Recognition of the F-type ATPase delta subunit by a helical minibinder

The binder covered a largely helical face of F-type ATPase subunit delta, where methionine, isoleucine, leucine and valine side chains lay among charged residues, many of them arginines. Every structure described here was computed, and every statement about binding was inferred from those models, with no measurement behind it.

Target sequence: MKISKSAQTAARRIFRLCSPEGHLDEQRMRSVIAKIVADKPRDYRGILAGLSRLVRREEDGKRVVVESARFLDPATEQRVRDSLTNQYGQGLNFEFRTNPDLMGGMKIRVGDDVIDGSVAARIKRLETAFQ

Starting binder, 92 residues: MSKEQRKELKKLLDKAEKLAEKLKKGMDKKTLKKFLKALKEILKWAKKNKNSFPGIMLNAAIENIIKASSKKKKENAVEVALDIVKLAKSQL

A model of the two together, with the target as the first chain:
């Protein structure tokens, strides 16, 4: 879908207003989307599409994929969640997967970044402590 | 979102889209009732999936559409609902 320059500009301004201190406020975003649907400003479809792209980019940056060779027990899962939240801030979206092709340990991705050795080592220490 | 959550949403959106297209060809009470029920099912999905953008958008938009469709502007509400459903499908 092509989005006009004016709709993109409006979407960026709205997204910024819904992101105090750099974090998307879901309740503000819901309120603004409800107002857009009710008032139907010029090119509101383009504005909604622009917001969708911006929110998706924000969510993708907070997406965490944790792969392990074997299923993690719930206590280990929670400790991984807590450790990554402490390191990267709140609002992370976790997906835990098994990957039999892993030689061992964990492979963790936060957004587009593969997690560095210091965070991975910290998480491995938690995993080892509970074996 | 899991693969299962995406498949569930797609089924709900497809159902609502078909009913909206039928209502554009001719407004009738029976089809409208089915359409509103389909929107309520999407709203239930959106409330379970509030941490995803399809969930955030559908939650916000559908509550207003259901409220508006209980008033005089039913044709406009159907067109807006179809737009929102198509936008959500494009994000799957």
């Amino acid at each position: 879908m092509k989005i006009s320059k004016s709709a993109q500009t409006a979407a960026r301004r709205i997204f910024r207003l819904c992101s105090p201190e750099g974090h998307l406020d879901e309740q503000r975003m819901r309120s603004v989307i409800a107002k857009i649907v009710a008032d139907k400003p010029r090119d509101y479809r383009g504005i909604l599409a622009g917001l969708s792209r911006l929110v998706r980019r924000e969510e993708d940056g907070k997406r965490v994929v944790v792969e392990s060779a074997r299923f993690l027990d719930p206590a280990t899962e929670q400790r991984v969640r807590d450790s990554l939240t402490n390191q990267y801030g709140q609002g992370l979206n976790f997906e835990f997967r098994t990957n039999p092709d892993l030689m061992g340990g964990m492979k963790i991705r936060v957004g587009d970044d593969v997690i560095d050795g210091s965070v991975a080592a910290r998480i491995k220490r938690l995993e080892t402590a509970f074996q | 979102m899991s693969k299962e959550q995406r498949k569930e949403l797609k089924k709900l959106l497809d159902k609502a889209e078909k009913l909206a297209e039928k209502l554009k060809k001719g407004m009738d009470k029976k089809t409208l009732k089915k359409f509103l029920k389909a929107l309520k099912e999407i709203l239930k999905w959106a409330k379970k999936n509030k941490n995803s953008f399809p969930g955030i958008m559908l939650n916000a938009a559908i509550e207003n559409i259901i409220k508006a469709s209980s008033k005089k502007k039913k044709e406009n509400a159907v067109e807006v609902a179809l737009d929102i459903v198509k936008l959500a499908k494009s994000q799957l």

At the outset, the binder's third helix laid F53, I56, M57 and A60 against a patch centered on target I33. From its fourth helix, D83 formed a salt bridge with target R45, and L87 rested on target L48 and A49. Each variant was compared with the parent sequence, meaning the best design up to that point. All mutations were in the binder.

The variant combining S52G and N76D was expected to enhance affinity greatly. In the third helix, serine 52 had only grazed target E59, whereas glycine formed a backbone hydrogen bond to it, perhaps because losing the side chain allowed a closer approach. In the fourth helix, position 76 lost a marginal contact with target K40. Binder F53 also traded target I33 for R56, and binder M57 gained target S52. The credit could not be divided between the mutations, and both entered the parent sequence.

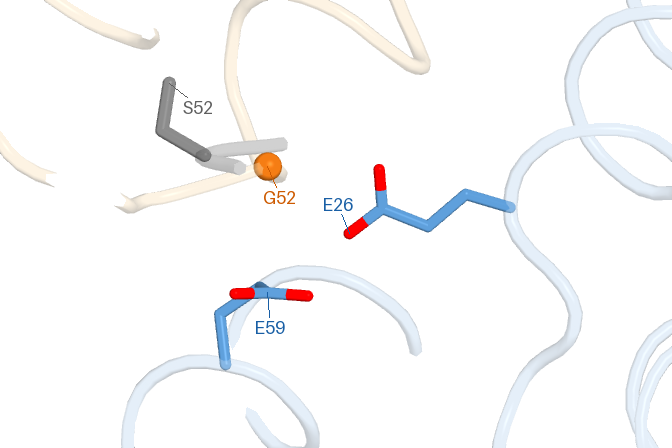
S52G near target E26 and E59, with the old side chain in gray, the new one in orange and target residues in blue. These views use one predicted model apiece and draw its polar contacts as dashes; the text follows the consensus of the predictions, so the two can differ.

With S90E, predicted binding was stronger. The serine, near the end of the fourth helix, had made no lasting contact, but glutamate lay against the target's M1 and hydrogen-bonded to its backbone. An acidic group plausibly suited the amino-terminal end of the target chain. E90 joined the parent sequence.

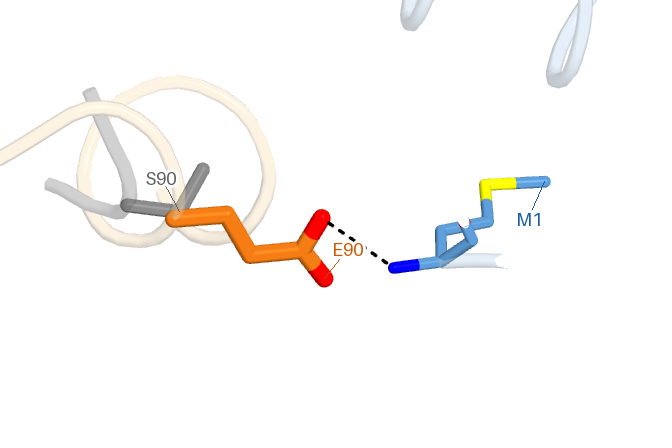
S90E beside target M1.

Q91R left the ranking essentially unchanged. Glutamine had lain against target S52, R53 and R56. Arginine kept the packing and backbone hydrogen bond to R56, but brought positive charge close to both target arginines, and the binder shifted. Any repulsion was apparently small or offset by the new arrangement. The mutation was not retained.

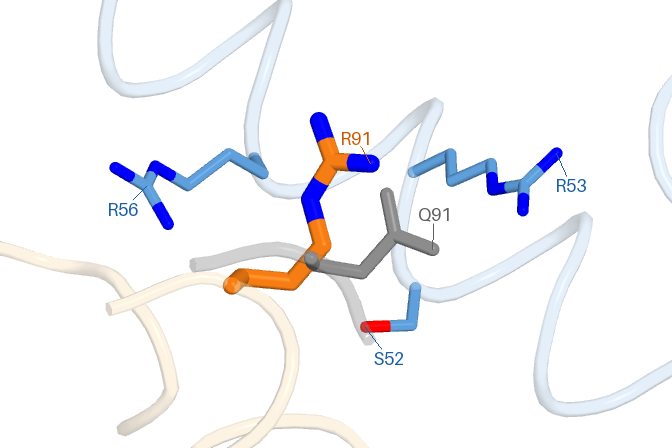
Q91R with target S52, R53 and R56.

Together, M1F and M57Q were strongly disfavored by the calculation. The binder's M1 had touched target R56 and made backbone hydrogen bonds to target D60 and D112, while phenylalanine merely brushed target R56 and R63. At position 57, glutamine kept contact with target I33 and hydrogen-bonded to target S52 and the L48 backbone, but no longer reached V55. An amide may have been a poor substitute for methionine in this greasy patch, although either mutation could have caused the loss. Both were discarded.

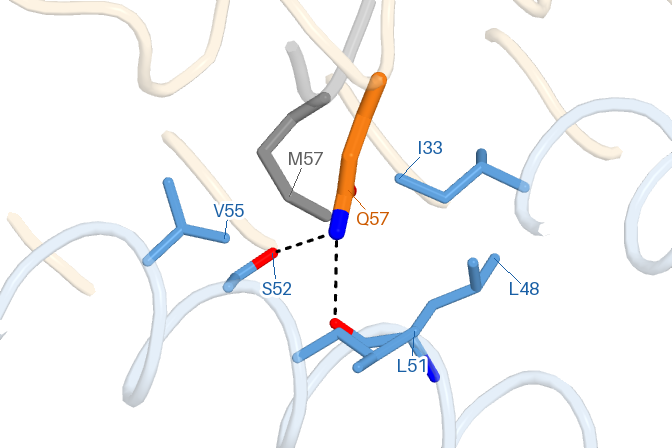
M57Q among target I33, L48, L51, S52 and V55.

The variant carrying N64M and L87Y ranked lower and was set aside. Methionine 64, in the third helix, turned a faint contact with target V37 into packing on A34 and V37. Tyrosine 87 left the leucine's site on target L48 and A49 for target M1 and R53, hydrogen-bonding to the latter. The binder moved, and its G52 lost the bond to target E59. The new contacts seemingly did not repay the displaced ones.

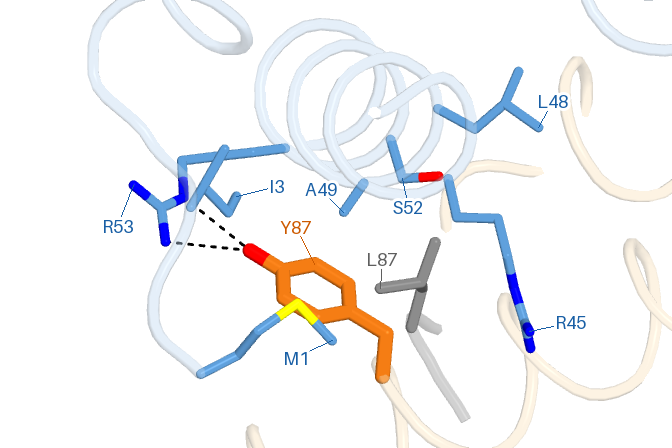
L87Y with target residues including M1, L48, A49 and R53.

F53Y with L87Q was expected to hurt. Tyrosine preserved the phenylalanine's contacts with target S52, V55, R56 and E59 and added a hydrogen bond to S52. Glutamine 87, however, lost target L48 and scarcely reached A49 and S52. Lost nonpolar packing at position 87 was a reasonable explanation, consistent with the tyrosine variant there, but neither substitution of L87 was tested alone. The parent sequence stood.

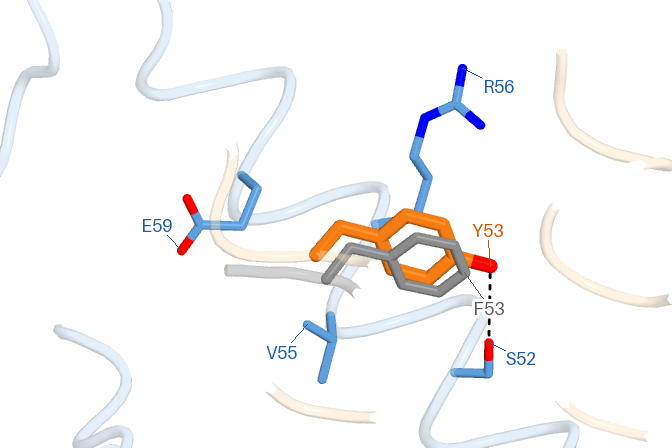
F53Y against target S52, V55, R56 and E59.

Predicted binding was weaker with S2H. The serine, in the binder's amino-terminal loop, had no persistent partner, and histidine packed and hydrogen-bonded against target E95. Meanwhile, binder M1 lost its bond to target D60, binder I56 left target V55, and binder Q91 stopped packing on target R56. The added hydrogen bond may have come at the expense of the fit elsewhere, and serine was kept.

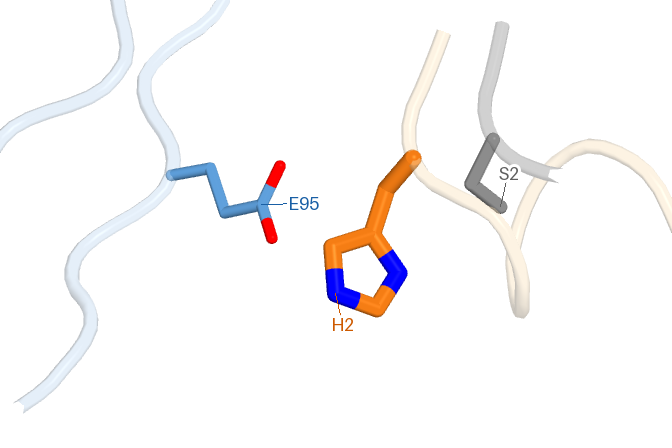
S2H beside target E95.

The pair A60I and I84V was expected to reduce affinity sharply and was rejected. Binder A60 had sat against target A34, and binder I84 against target L48. The variant could not be placed reliably on the target, so its contacts could not be interpreted. Crowding by a branched side chain at position 60 and a gap left at position 84 were both possible.

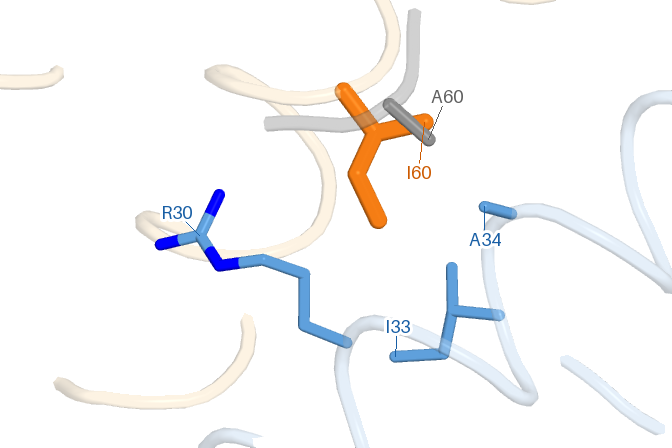
A60I near target R30, I33 and A34.

Q91D made no appreciable difference to predicted binding. Aspartate formed a salt bridge with target R56 but gave up the glutamine's contacts with target S52 and R53, and the binder settled into a different position. Complementary charge thus did no better than like charge at this site, and glutamine remained.

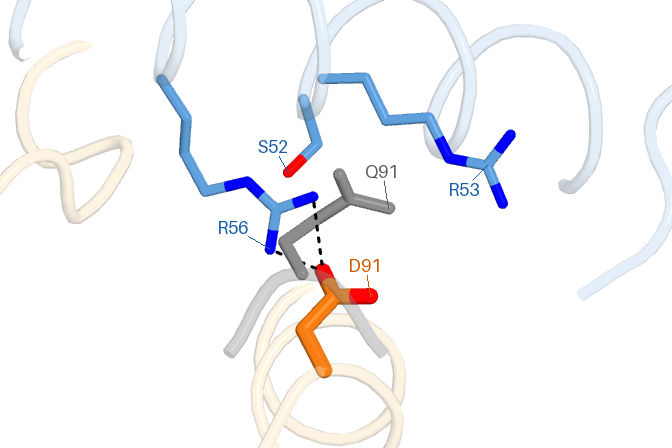
Q91D with target S52, R53 and R56.

G55A combined with V80T ranked about level with the parent sequence. Alanine 55 in the third helix, like the glycine before it, made only glancing contact with target R30. Threonine 80 in the fourth helix, similar in shape to valine, stayed on target V37 and added a hydrogen bond to target K40. That bond brought no evident net gain, and neither mutation was adopted.

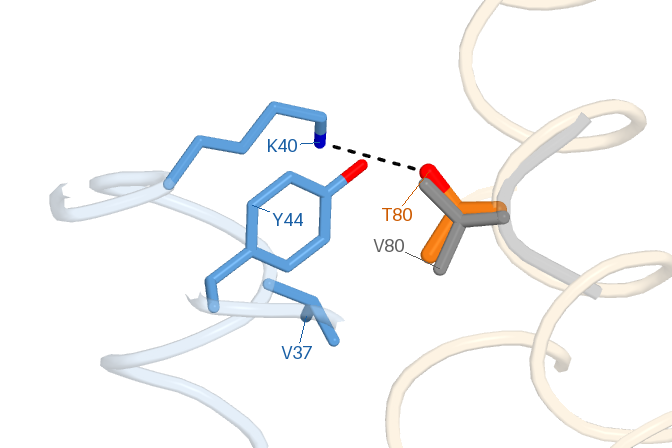
V80T near target V37, K40 and Y44.

Q91G was also neutral in the calculation and was not carried forward. Removing the side chain reduced the contacts with target S52, R53 and R56 to a slight touch on R56. Since arginine, aspartate and glycine all served about as well as glutamine, this position at the binder's tail probably contributed little, however well connected it looked.

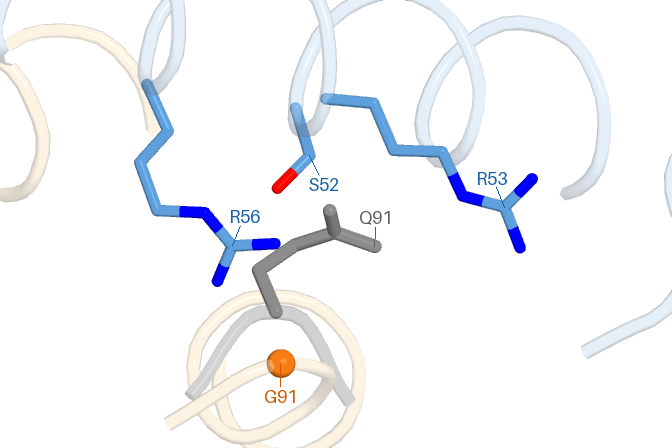
Q91G beside target S52, R53 and R56.

Predicted affinity held steady with I84L. Leucine lay against target L48 as isoleucine had, suggesting that the site accepted either branching pattern in a nonpolar side chain of this size. The bond between binder M1 and target D60 disappeared without apparent cost, a caution against blaming that bond for other losses. Isoleucine was kept.

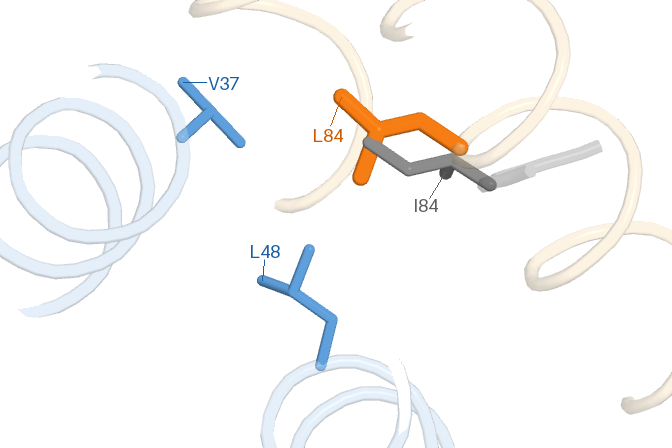
I84L near target V37 and L48.

The calculation disfavored G26K with N51D, both in binder loops. Position 26 had no stable contact with the target before or after. Asparagine 51 had hovered near target E59 and D60, and aspartate gained a salt bridge with target R56 while sitting close to the like charge of E59. Repulsion may have outweighed attraction, or losing glycine 26 may have strained its loop. Neither mutation was kept.

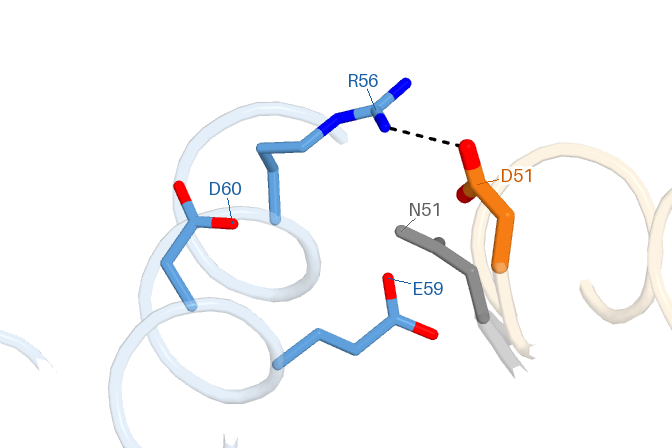
N51D among target R56, E59 and D60.

M57S alone made predicted binding much weaker. Methionine had spanned target I33, S52 and V55, whereas serine hardly reached I33. The binder shifted, and its F53 lost contact with target R56. This result isolated position 57 and, in agreement with the earlier glutamine variant, suggested that a long nonpolar side chain anchored the third helix. Methionine stayed.

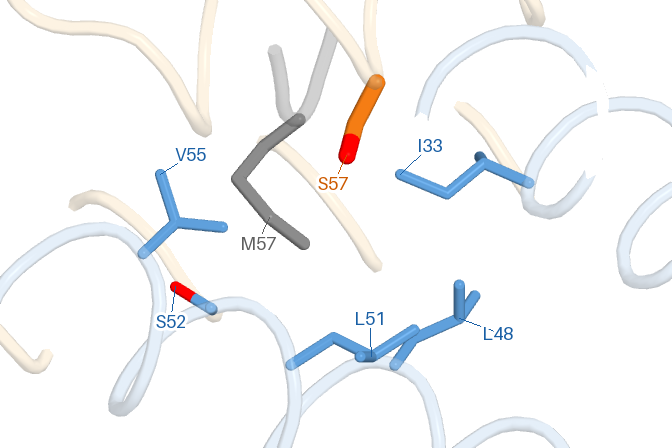
M57S with target I33, L48, L51, S52 and V55.

The variant with G52T and K74Y ranked far lower and was dropped. Threonine lost the glycine's backbone hydrogen bond to target E59, and the binder moved so that its F53 returned to target I33, as in the starting design. Position 74, in the fourth helix, had no regular target partner as lysine or tyrosine. Like the original serine, threonine may have obstructed a close approach, though an indirect effect of K74Y could not be excluded.

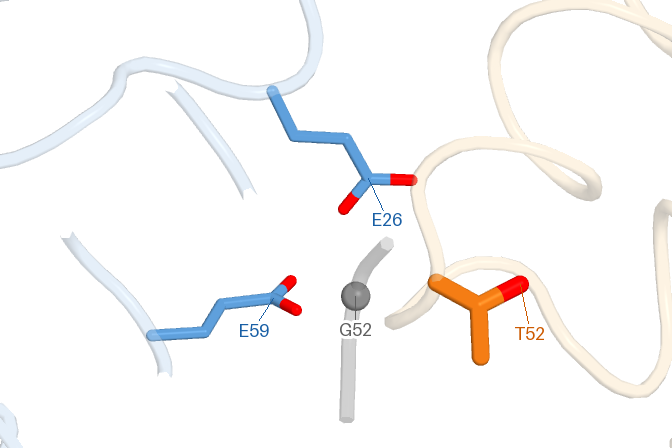
G52T near target E26 and E59.

E90D was expected neither to help nor to hurt. The shorter aspartate lost the hydrogen bond to the target's M1 and only skimmed that residue. The earlier advantage of glutamate over serine therefore may have owed more to negative charge than to that particular bond. The parent sequence kept glutamate.

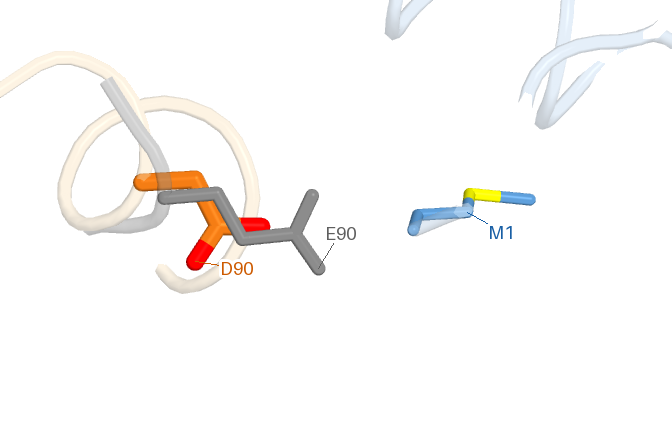
E90D beside target M1.

I56V together with E90H was expected to hurt considerably. Valine 56 still touched target E26 and M29 but lost the isoleucine's contact with target V55. Histidine 90 gave up both the negative charge and the hydrogen bond to target M1. Because aspartate had lost that bond harmlessly, the missing charge or the reduced packing at position 56 was the likelier cause. Both mutations were rejected.

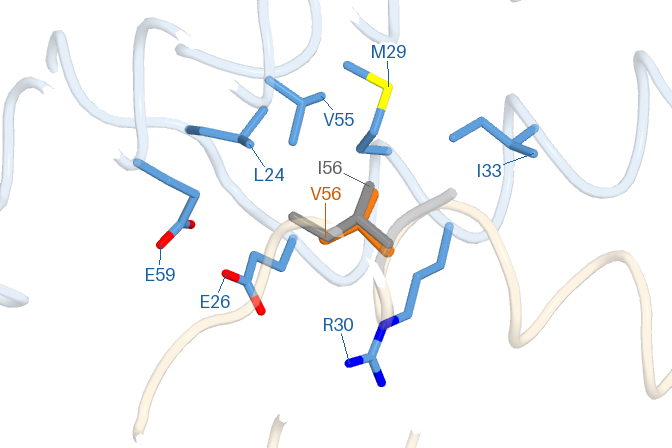
I56V with target residues including E26, M29, I33 and V55.

With F53L, the ranking hardly moved. Leucine gave up the ring's packing on target S52, V55 and R56 and only brushed E59. The binder shifted, breaking the bond from its G52 to target E59, while binder I56 gained target L24 and binder M57 gained target M29 and L51. This repacking may have compensated, so neither the ring nor that bond appeared indispensable. Phenylalanine was retained.

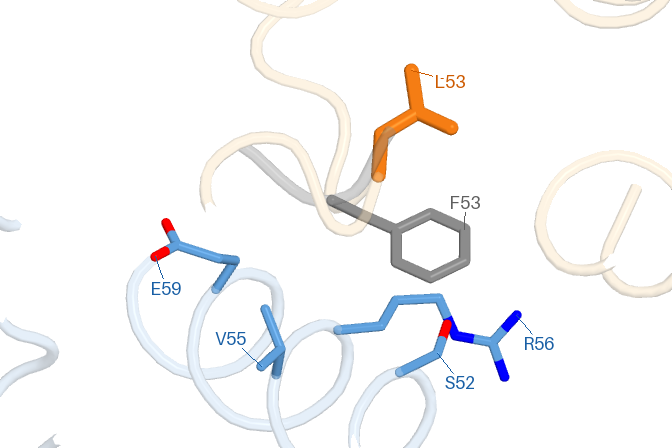
F53L against target S52, V55, R56 and E59.

G55D paired with D83W was heavily disfavored and was not adopted. Binder G55 had lain just within reach of target R30, and binder D83 had packed against target R45 in a salt bridge. No trustworthy complex emerged for the variant. Replacing that charge partner with a bulky indole was a plausible cause, but the aspartate at position 55 could also have been responsible.

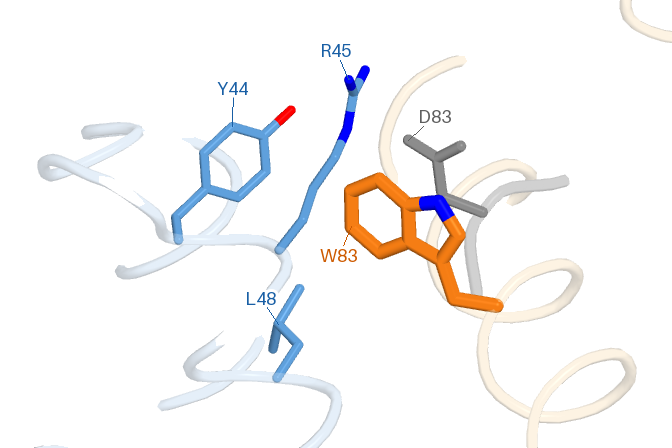
D83W near target Y44, R45 and L48.

The best design overall carried S52G, N76D and S90E. It ranked far above the starting binder, and its interface was modelled with confidence.

Final binder: MSKEQRKELKKLLDKAEKLAEKLKKGMDKKTLKKFLKALKEILKWAKKNKNGFPGIMLNAAIENIIKASSKKKKEDAVEVALDIVKLAKEQL

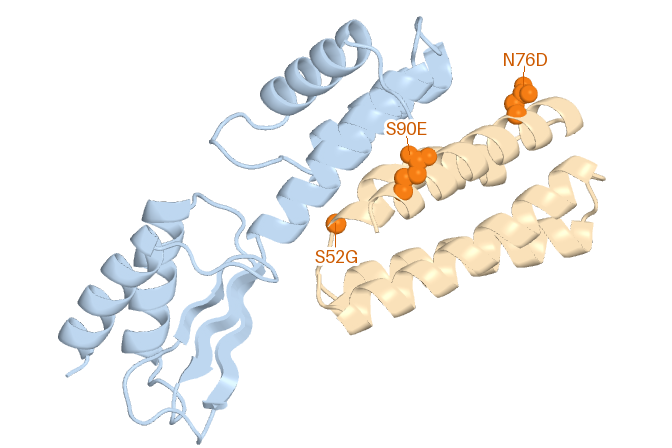
The whole final complex, with the target in pale blue, the binder in pale orange and side chains that differ from the start as orange spheres.

For this target, the predictions favored nonpolar packing from two helices, bordered by acidic residues. The clearest requirement was a long hydrophobic side chain at binder position 57, across target I33, S52 and V55. The preferred designs also had isoleucine 56 against target M29 and V55, a small residue at 60 against target A34, isoleucine or leucine at 84 on target L48, and leucine 87 on target L48 and A49. At the margins, they had glycine 52 beside target E59, aspartate 83 facing target R45, and glutamate or aspartate at 90 near the target's amino terminus. The preferences at 52, 56, 60, 83 and 87 rested on paired mutations and were less certain. Position 91 was permissive, and position 53 accepted leucine.

The predictions argued against short or polar side chains at 57 and, more tentatively, against polar groups at 87, added bulk at 52, 60 or 83, and an acid at 51 beside target E59. They gave little reason to pursue an extra hydrogen bond or salt bridge for its own sake, especially where it disturbed the existing packing.